Interviewer: What is the target, and where does the binder sit?

Designer: It is an S1 motif domain-containing protein from Hymenobacter. The binder, an antibody Fv, covers a patch of strands, loops and helix where exposed hydrophobic side chains lie among polar and charged ones. All structures and binding outcomes here are computed predictions, not measurements.

Interviewer: The target sequence is: MTTQLAREQLAQAYPCGTNVSGTVTITPQFGVFVQLDGFPDDVLALLEIVHIPNLNYQHYPNDFPIGARIEATVLGWTENSGQVRLTQLNHQNQLLVE

The starting antibody, numbered sequentially along each chain, is: VH: QVQLTESGPGLVAPSQSLSITCTVSGFTLTRSLDHWVRQPPGKGLEWLVVIFYDGYKYYNSALKSRLSISKDNSKSQVFLKMNSLQTDDTAMYYCARGWDFEYWGQGTTLTVSS VL: DIELTQSPATLSVTPGDSVSLSCRASQSVYPILHWYQQKSHESPRLLIKYASTRESGIPSRFSGSGSGTDFTLSINSVETEDFGMYFCQQGFSPPLTFGGGTKLEIK

This is the structural model for those sequences.
């Protein structure tokens, strides 16, 4: 199990805006879990389908077979650095601010 | 701090329609999805529907014929309508945000009674 | 629909006891299984997300584990504030479903 300290160190090294790569591990209906390169196996990274540009939801997950390589940007870390949230949206696709 | 607040009619007669609103405040830069979940008094939780930021919807098939969800992103509001209400639709209705239901509202009570 | 079966339905304990609550899914949902606490007249409170990750502010006496279809919420040394309802929930596939709950009550 990755310690809380090690998770906090990862979050400091990989803040919002950092580009990362990884491998698709599981594709639940609402998002893609990714094993990020160089991350411990128990640090979950999630790319939600609303963060995939131009995704055909009815075809999902066909474009994300298990084992596929993906690139994404760190959107943030959940509290206590438990999980990484990813995005494939860029500034031109802008995330909304409320 | 993200907050969700439900508002609705409280008491509705059978065969009428429910309209309830979830208002989300304190949101920062992100796209997300919002759910409606209900809980009859003294019973468990039943998921009703999800709507994505871009309007994609997925309904609980058991209730799909009676449910309608929509949203207004400019007002940070999500709307639920349920038709043909019966007394067993009496419940607390919650909105929740995020894949993992990270944020919940306090709920709004609906009583369906003559 | 993915059915979640929680057991036991009721668990009567004395403060200080250690307990385990079970949630079994009708098909694999790992790791997308979450645990909630709900006290009377309150909204559900997320305790454990993704089978084993504690939510911020949740005491370390709470822990989650599981694989495939079998999941456990453990509470080491129950405190008086822990009494209430506990629900599991799967987020793998719609319709999203909740277990029927386990009531944790004082003996």
């Amino acid at each position: 199990m990755t310690t809380q300290l090690a998770r906090e160190q990862l979050a400091q090294a990989y803040p919002c805006g950092t580009n990362v790569s990884g491998t698709v591990t599981i594709t639940p209906q609402f998002g893609v879990f990714v094993q990020l390169d160089g991350f411990p196996d128990d640090v979950l990274a999630l790319l939600e389908i609303v963060h995939i540009p131009n995704l055909n939801y009815q075809h999902y997950p066909n474009d994300f077979p298990i084992g596929a390589r993906i690139e994404a940007t760190v959107l943030g870390w959940t509290e206590n650095s438990g999980q990484v949230r990813l995005t494939q949206l860029n500034h031109q696709n802008q995330l909304l601010v409320e | 701090q993200v907050q969700l607040t439900e508002s609705g009619p409280g008491l509705v007669a059978p065969s009428q329609s429910l309209s309830i609103t979830c208002t989300v405040s304190g949101f920062t830069l992100t796209r997300s999805l919002d759910h409606w979940v209900r809980q009859p008094p003294g019973k468990g939780l039943e998921w009703l529907v999800v709507i994505f930021y871009d309007g994609y919807k997925y309904y609980n098939s058991a209730l799909k014929s009676r449910l309608s969800i929509s949203k207004d992103n400019s007002k940070s509001q999500v709307f639920l309508k349920m038709n043909s209400l019966q007394t067993d639709d009496t419940a607390m209705y919650y909105c929740a945000r995020g894949w993992d239901f990270e944020y919940w509202g306090q709920g709004t009570t609906l009583t369906v009674s003559s | 629909d993915i059915e979640l079966t929680q057991s036991p339905a009721t668990l009567s304990v004395t403060p200080g006891d250690s307990v385990s609550l079970s949630c079994r899914a009708s098909q694999s949902v790992y790791p997308i299984l979450h645990w909630y606490q709900q006290k009377s007249h309150e909204s559900p409170r997320l305790l454990i997300k993704y089978a084993s990750t504690r939510e911020s502010g949740i005491p370390s006496r709470f822990s989650g584990s599981g694989s495939g279809t079998d999941f456990t919420l453990s509470i080491n040394s129950v405190e008086t504030e822990d009494f209430g309802m506990y629900f599991c929930q799967q987020g793998f596939s719609p319709p999203l479903t909740f277990g029927g709950g386990t009531k944790l009550e004082i003996k």

What does heavy Y56L do?

Designer: Heavy Tyr56, in CDR-H2, rests against target Tyr57. Predicted binding is weaker with leucine. The mutant cannot be placed reliably, so the idea that it misses an aromatic contact is tentative.

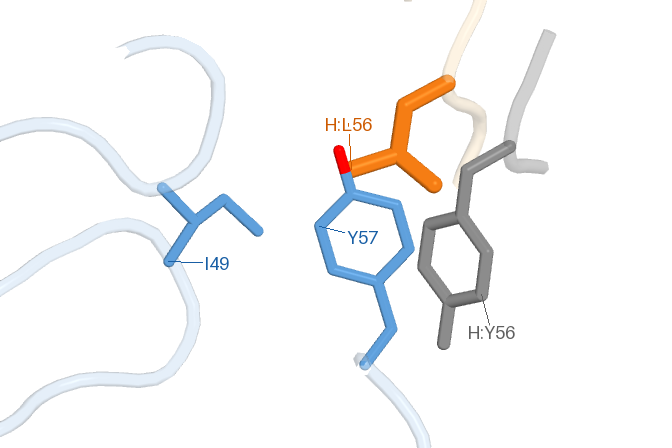
Heavy Y56L is shown with target Ile49 and Tyr57, with the old side chain gray, the new one orange and target residues blue. Here and below, any dashes link polar atoms that lie close in one sampled model; the text goes by what most predictions agree on, which may be fewer bonds.

Interviewer: And heavy F27L/Y56L?

Designer: This also replaces Phe27 in CDR-H1, which contacts target Glu98. The pair is computed to be unfavorable. Heavy Leu27 has no lasting contact, and although heavy Leu56 reaches target Tyr57, heavy Phe52 no longer does. Leucines may fill these spaces less well than rings.

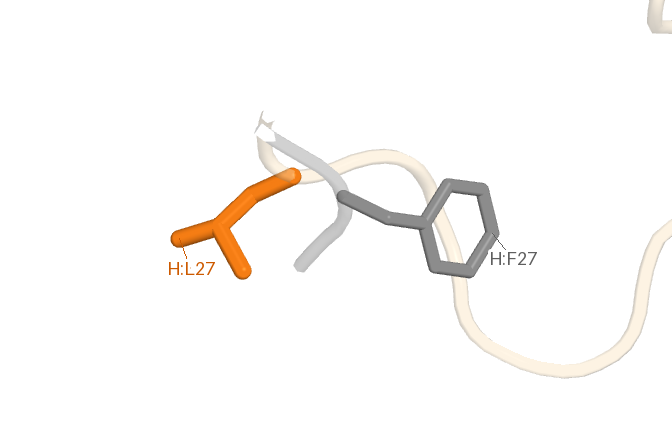
Heavy F27L is shown with the old binder overlaid on the new pose and no target residue near enough to draw.

Interviewer: What about heavy L29M/T30S?

Designer: Both CDR-H1 residues graze target Leu95 and Leu96, and heavy Thr30 also brushes target His51 and Leu75. Predicted binding is essentially unchanged, so the starting design remains the current lead. Heavy Met29 skims target Val97, heavy Ser30 has no steady partner, and heavy Arg31 gains a hydrogen bond to the backbone of target Val50. The replaced contacts were probably too marginal to matter.

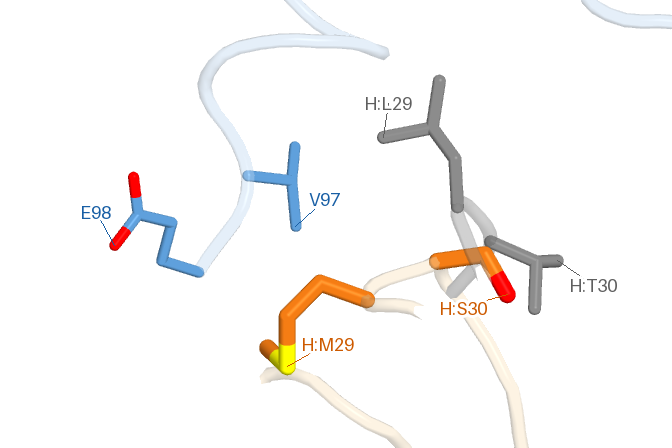
Heavy L29M/T30S is shown with target Val97 and Glu98, the old binder overlaid on the new pose.

Interviewer: How does light I32V fare?

Designer: Light Ile32, in CDR-L1, lies against target Pro28 and Phe33. Predicted binding is stronger, and this mutant becomes the current lead. Valine keeps both contacts. Light Tyr50 reaches target Leu46, and hydrogen bonds link light Thr53 to target Gln83 and heavy Arg31 to the target Val50 backbone, though heavy Asp54 and light Ser56 lose some packing. The smaller side chain may let its neighbors settle closer.

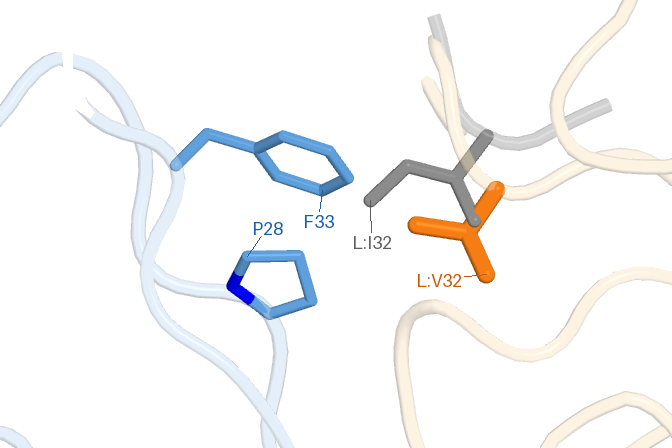
Light I32V is shown with target Pro28 and Phe33.

Interviewer: What happens with heavy Y53H?

Designer: In the current lead, this CDR-H2 tyrosine touches target Val50. The substitution is expected to enhance affinity and is carried forward. Histidine holds the same contact, while heavy Tyr58 gains a hydrogen bond to target Gln29, and light Lys49 and Ser56 meet target Thr78 and Glu79, respectively. A smaller ring may ease the overall fit.

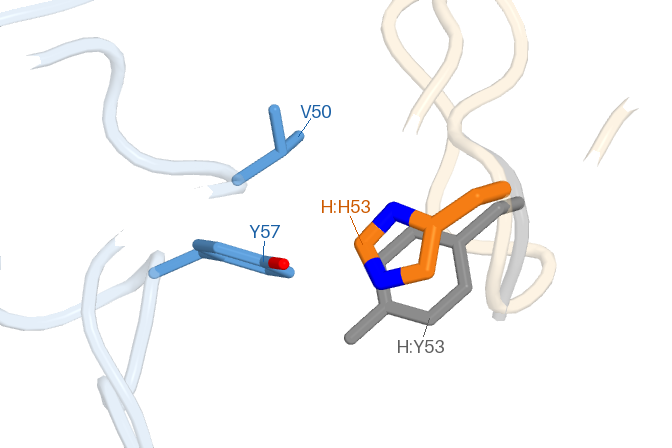
Heavy Y53H is shown with target Val50 and Tyr57.

Interviewer: And heavy T28L/light P94L?

Designer: Heavy Thr28, in CDR-H1, contacts target Val97 and Glu98, and light Pro94, in CDR-L3, contacts target Gln29. Predicted binding is greatly reduced. Light Leu94 keeps its partner, but heavy Leu28 disengages and the antibody shifts. Heavy Arg31 loses its hydrogen bond and its contact with target Leu89, and heavy Phe52 leaves target Val50. That shift probably explains the cost, though either substitution could cause it.

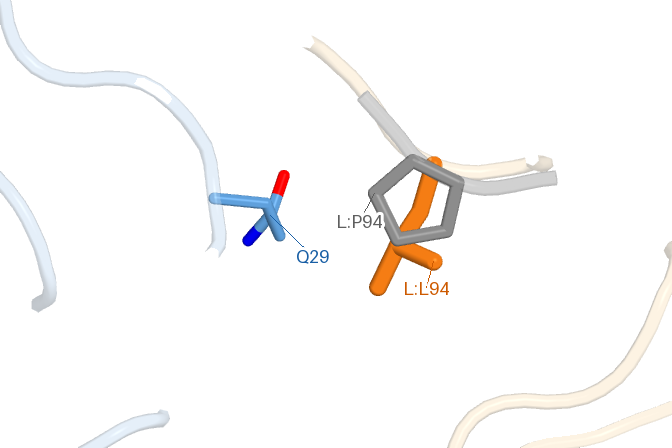
Light P94L is shown with target Gln29.

Interviewer: What does heavy R31S change?

Designer: This CDR-H1 arginine bonds to the target Val50 backbone and leans on target Leu89. Serine is computed to be unfavorable. It makes no stable contact, and light Lys49 also leaves target Thr78. Serine is probably too short to span the gap.

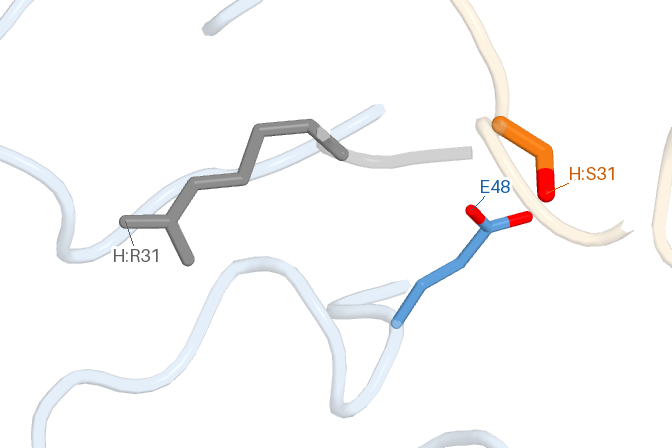
Heavy R31S is shown with target Glu48, the old binder overlaid on the new pose.

Interviewer: How about heavy T30N/Y58R?

Designer: Heavy Thr30 now sits against target Leu96, while heavy Tyr58, in CDR-H2, both contacts and hydrogen-bonds to target Gln29. Predicted binding is weaker. Heavy Asn30 only brushes target Gln94 and Leu96, and heavy Arg58 only grazes target Gln29 and Phe30. The heavy Arg31 hydrogen bond also disappears. Flexible arginine may replace a rigid ring poorly, but the two effects cannot be separated.

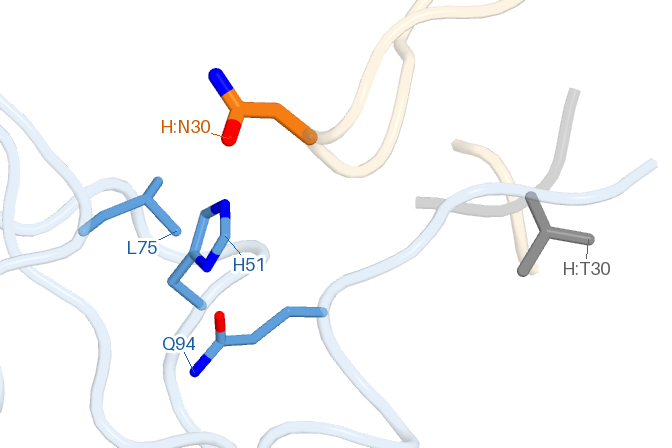
Heavy T30N is shown with target His51, Leu75 and Gln94, the old binder overlaid on the new pose.

Interviewer: What comes of light K49W?

Designer: This framework lysine touches target Thr78 and lies near target Arg85, another positive charge. The substitution is expected to reduce affinity sharply. Tryptophan contacts both residues and removes the like-charge pairing, so the contacts do not explain the result.

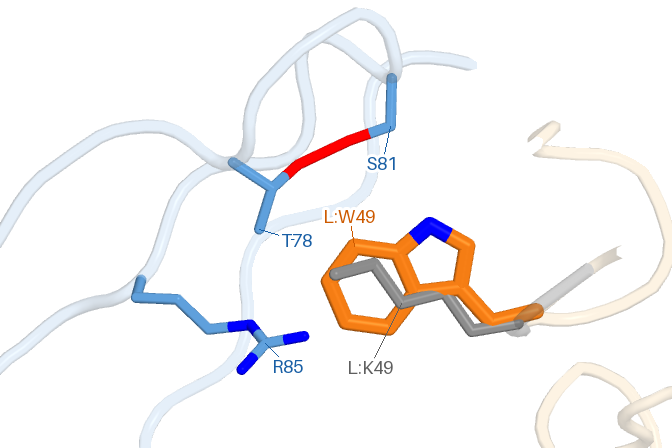
Light K49W is shown with target Thr78, Ser81 and Arg85.

Interviewer: And heavy T28S/light F92L?

Designer: Heavy Thr28 touches target Val97 and Glu98. Light Phe92, in CDR-L3, covers target Ile26 and Pro28, and its backbone hydrogen-bonds to that of target Gln29. Predicted binding is much weaker. Light Leu92 keeps the packing without the bond, heavy Ser28 loses hold, and heavy Arg31, Phe52 and Tyr56 each lose a partner, though the arginine finds target Leu96. Either smaller residue might unsettle its loop.

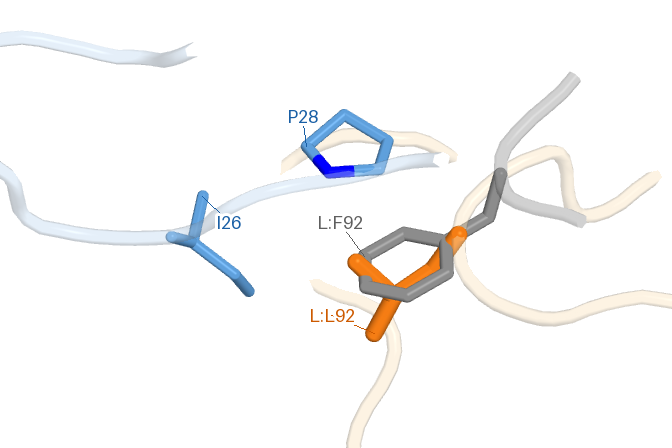
Light F92L is shown with target Ile26 and Pro28.

Interviewer: What about heavy S32T/light T53I?

Designer: Heavy Ser32, in CDR-H1, has no consistent contact, and light Thr53, in CDR-L2, hydrogen-bonds to target Gln83. Predicted binding is improved, and both substitutions join the current lead. Light Ile53 trades the bond for packing against target Gly82 and Gln83, heavy Thr32 grazes target Val50, and heavy Val50 meets target Phe30. Added nonpolar contact may be the benefit, but neither substitution can be credited alone.

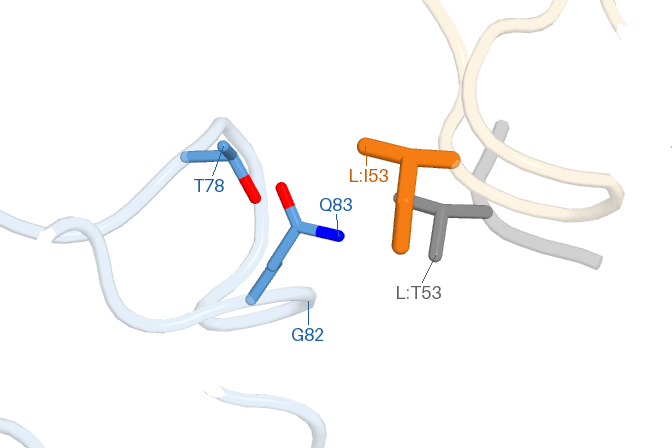
Light T53I is shown with target Thr78, Gly82 and Gln83.

Interviewer: How does light P31I/I53T compare?

Designer: Light Pro31, in CDR-L1, rests on target Phe33 and Leu44, and light Ile53 on target Gly82 and Gln83. This mutant is computed to be strongly unfavorable. Light Ile31 keeps both partners and light Thr53 regains its bond. Despite some gains elsewhere, light Val32 leaves target Phe33, heavy Trp99 leaves target Pro28, and heavy Val50 leaves target Phe30. Proline may shape its loop for this hydrophobic patch, although the reversion could also contribute.

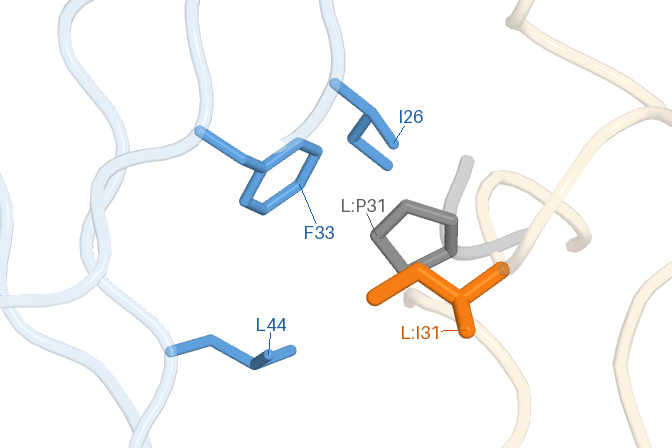
Light P31I is shown with target Ile26, Phe33 and Leu44.

Interviewer: What does heavy F52Y do?

Designer: This CDR-H2 phenylalanine nestles among target Phe30, Ile49, Val50 and Tyr57. Predicted binding is far weaker. Tyrosine keeps those neighbors, but heavy Tyr58 loses its bond to target Gln29 and its contact with target Phe30. The added hydroxyl probably fits poorly in such nonpolar surroundings.

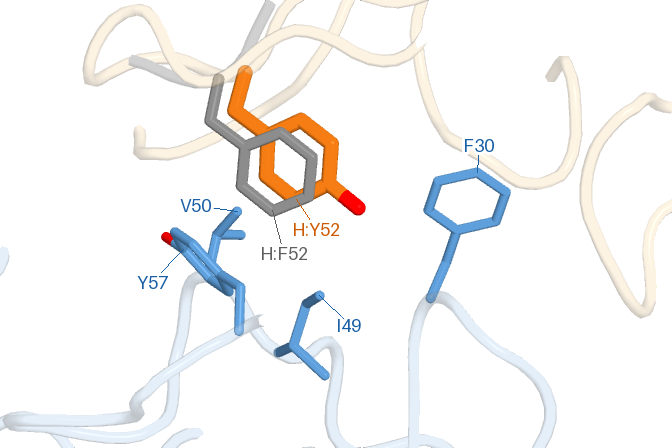
Heavy F52Y is shown with target Phe30, Ile49, Val50 and Tyr57.

Interviewer: And light K49T/L96Y?

Designer: Light Lys49 is still near target Arg85, and light Leu96, in CDR-L3, touches target Phe30. The pair is expected to reduce affinity greatly. Light Tyr96 keeps that contact, while light Thr49 has no steady partner. Heavy Tyr58 loses its hydrogen bond, light Tyr50 leaves target Leu46, and heavy Glu102 approaches the likewise negative target Glu79. The tyrosine may crowd the interface, or the lysine may have an indirect structural role.

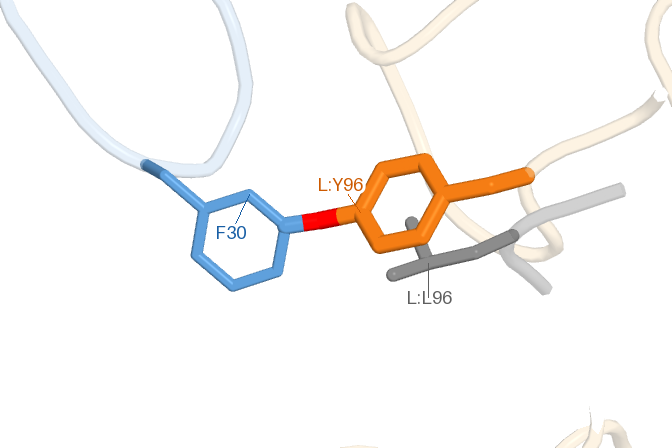
Light L96Y is shown with target Phe30.

Interviewer: What happens with light G91A/P94L?

Designer: In CDR-L3, Gly91 has no regular partner, while Pro94 touches target Gln29 and Phe30. Predicted binding is about the same, so the current lead stays. Light Ala91 remains unengaged and light Leu94 keeps only target Gln29. Heavy Tyr58 lets go of that glutamine, perhaps offset by a new hydrogen bond from light Ser56 to target Glu79. Leucine thus seems tolerable here, unlike in its pairing with heavy T28L.

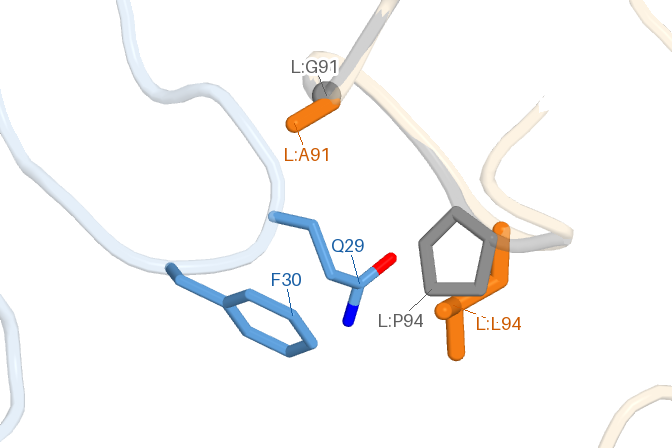
Light G91A/P94L is shown with target Gln29 and Phe30.

Interviewer: Which design comes out best overall?

Designer: The one carrying heavy S32T/Y53H and light I32V/T53I. Its predicted binding is much stronger than the starting antibody's, and its interface is modelled with confidence. Its sequence is: VH: QVQLTESGPGLVAPSQSLSITCTVSGFTLTRTLDHWVRQPPGKGLEWLVVIFHDGYKYYNSALKSRLSISKDNSKSQVFLKMNSLQTDDTAMYYCARGWDFEYWGQGTTLTVSS VL: DIELTQSPATLSVTPGDSVSLSCRASQSVYPVLHWYQQKSHESPRLLIKYASIRESGIPSRFSGSGSGTDFTLSINSVETEDFGMYFCQQGFSPPLTFGGGTKLEIK

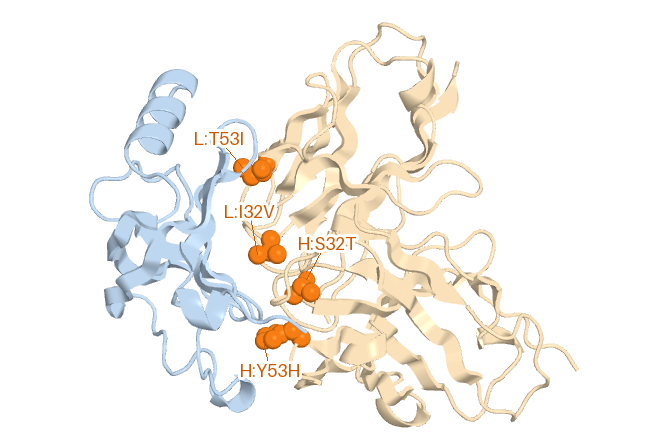
The final complex is shown with the target pale blue, the binder pale orange and side chains that differ from the start as orange spheres.

Interviewer: So what does this target want from a binder?

Designer: The predictions favor a close hydrophobic fit around target Pro28, Phe30 and Phe33. It comes from aromatic rings at heavy Phe52 and Trp99 and light Tyr50 and Phe92, with compact nonpolar residues at heavy Val50 and light Pro31, Val32 and Leu96.

Around that core, they favor a long hydrogen-bond donor at heavy Arg31 and a small ring at heavy His53, both facing target Val50. Heavy Tyr56 suits target Tyr57, and heavy Tyr58 suits target Gln29. Nonpolar light Ile53 beside target Gln83 is favored in combination with heavy Thr32.

They disfavor a hydroxyl on heavy Phe52, serine for heavy Arg31, leucine for heavy Tyr56 and tryptophan for light Lys49, despite that lysine's positive neighbor. Changes at heavy Thr28 and Tyr58 or light Pro31, Phe92 and Leu96 also look risky, though that evidence comes only from paired substitutions. Overall, the predictions favor modest changes that keep the surrounding contacts in place.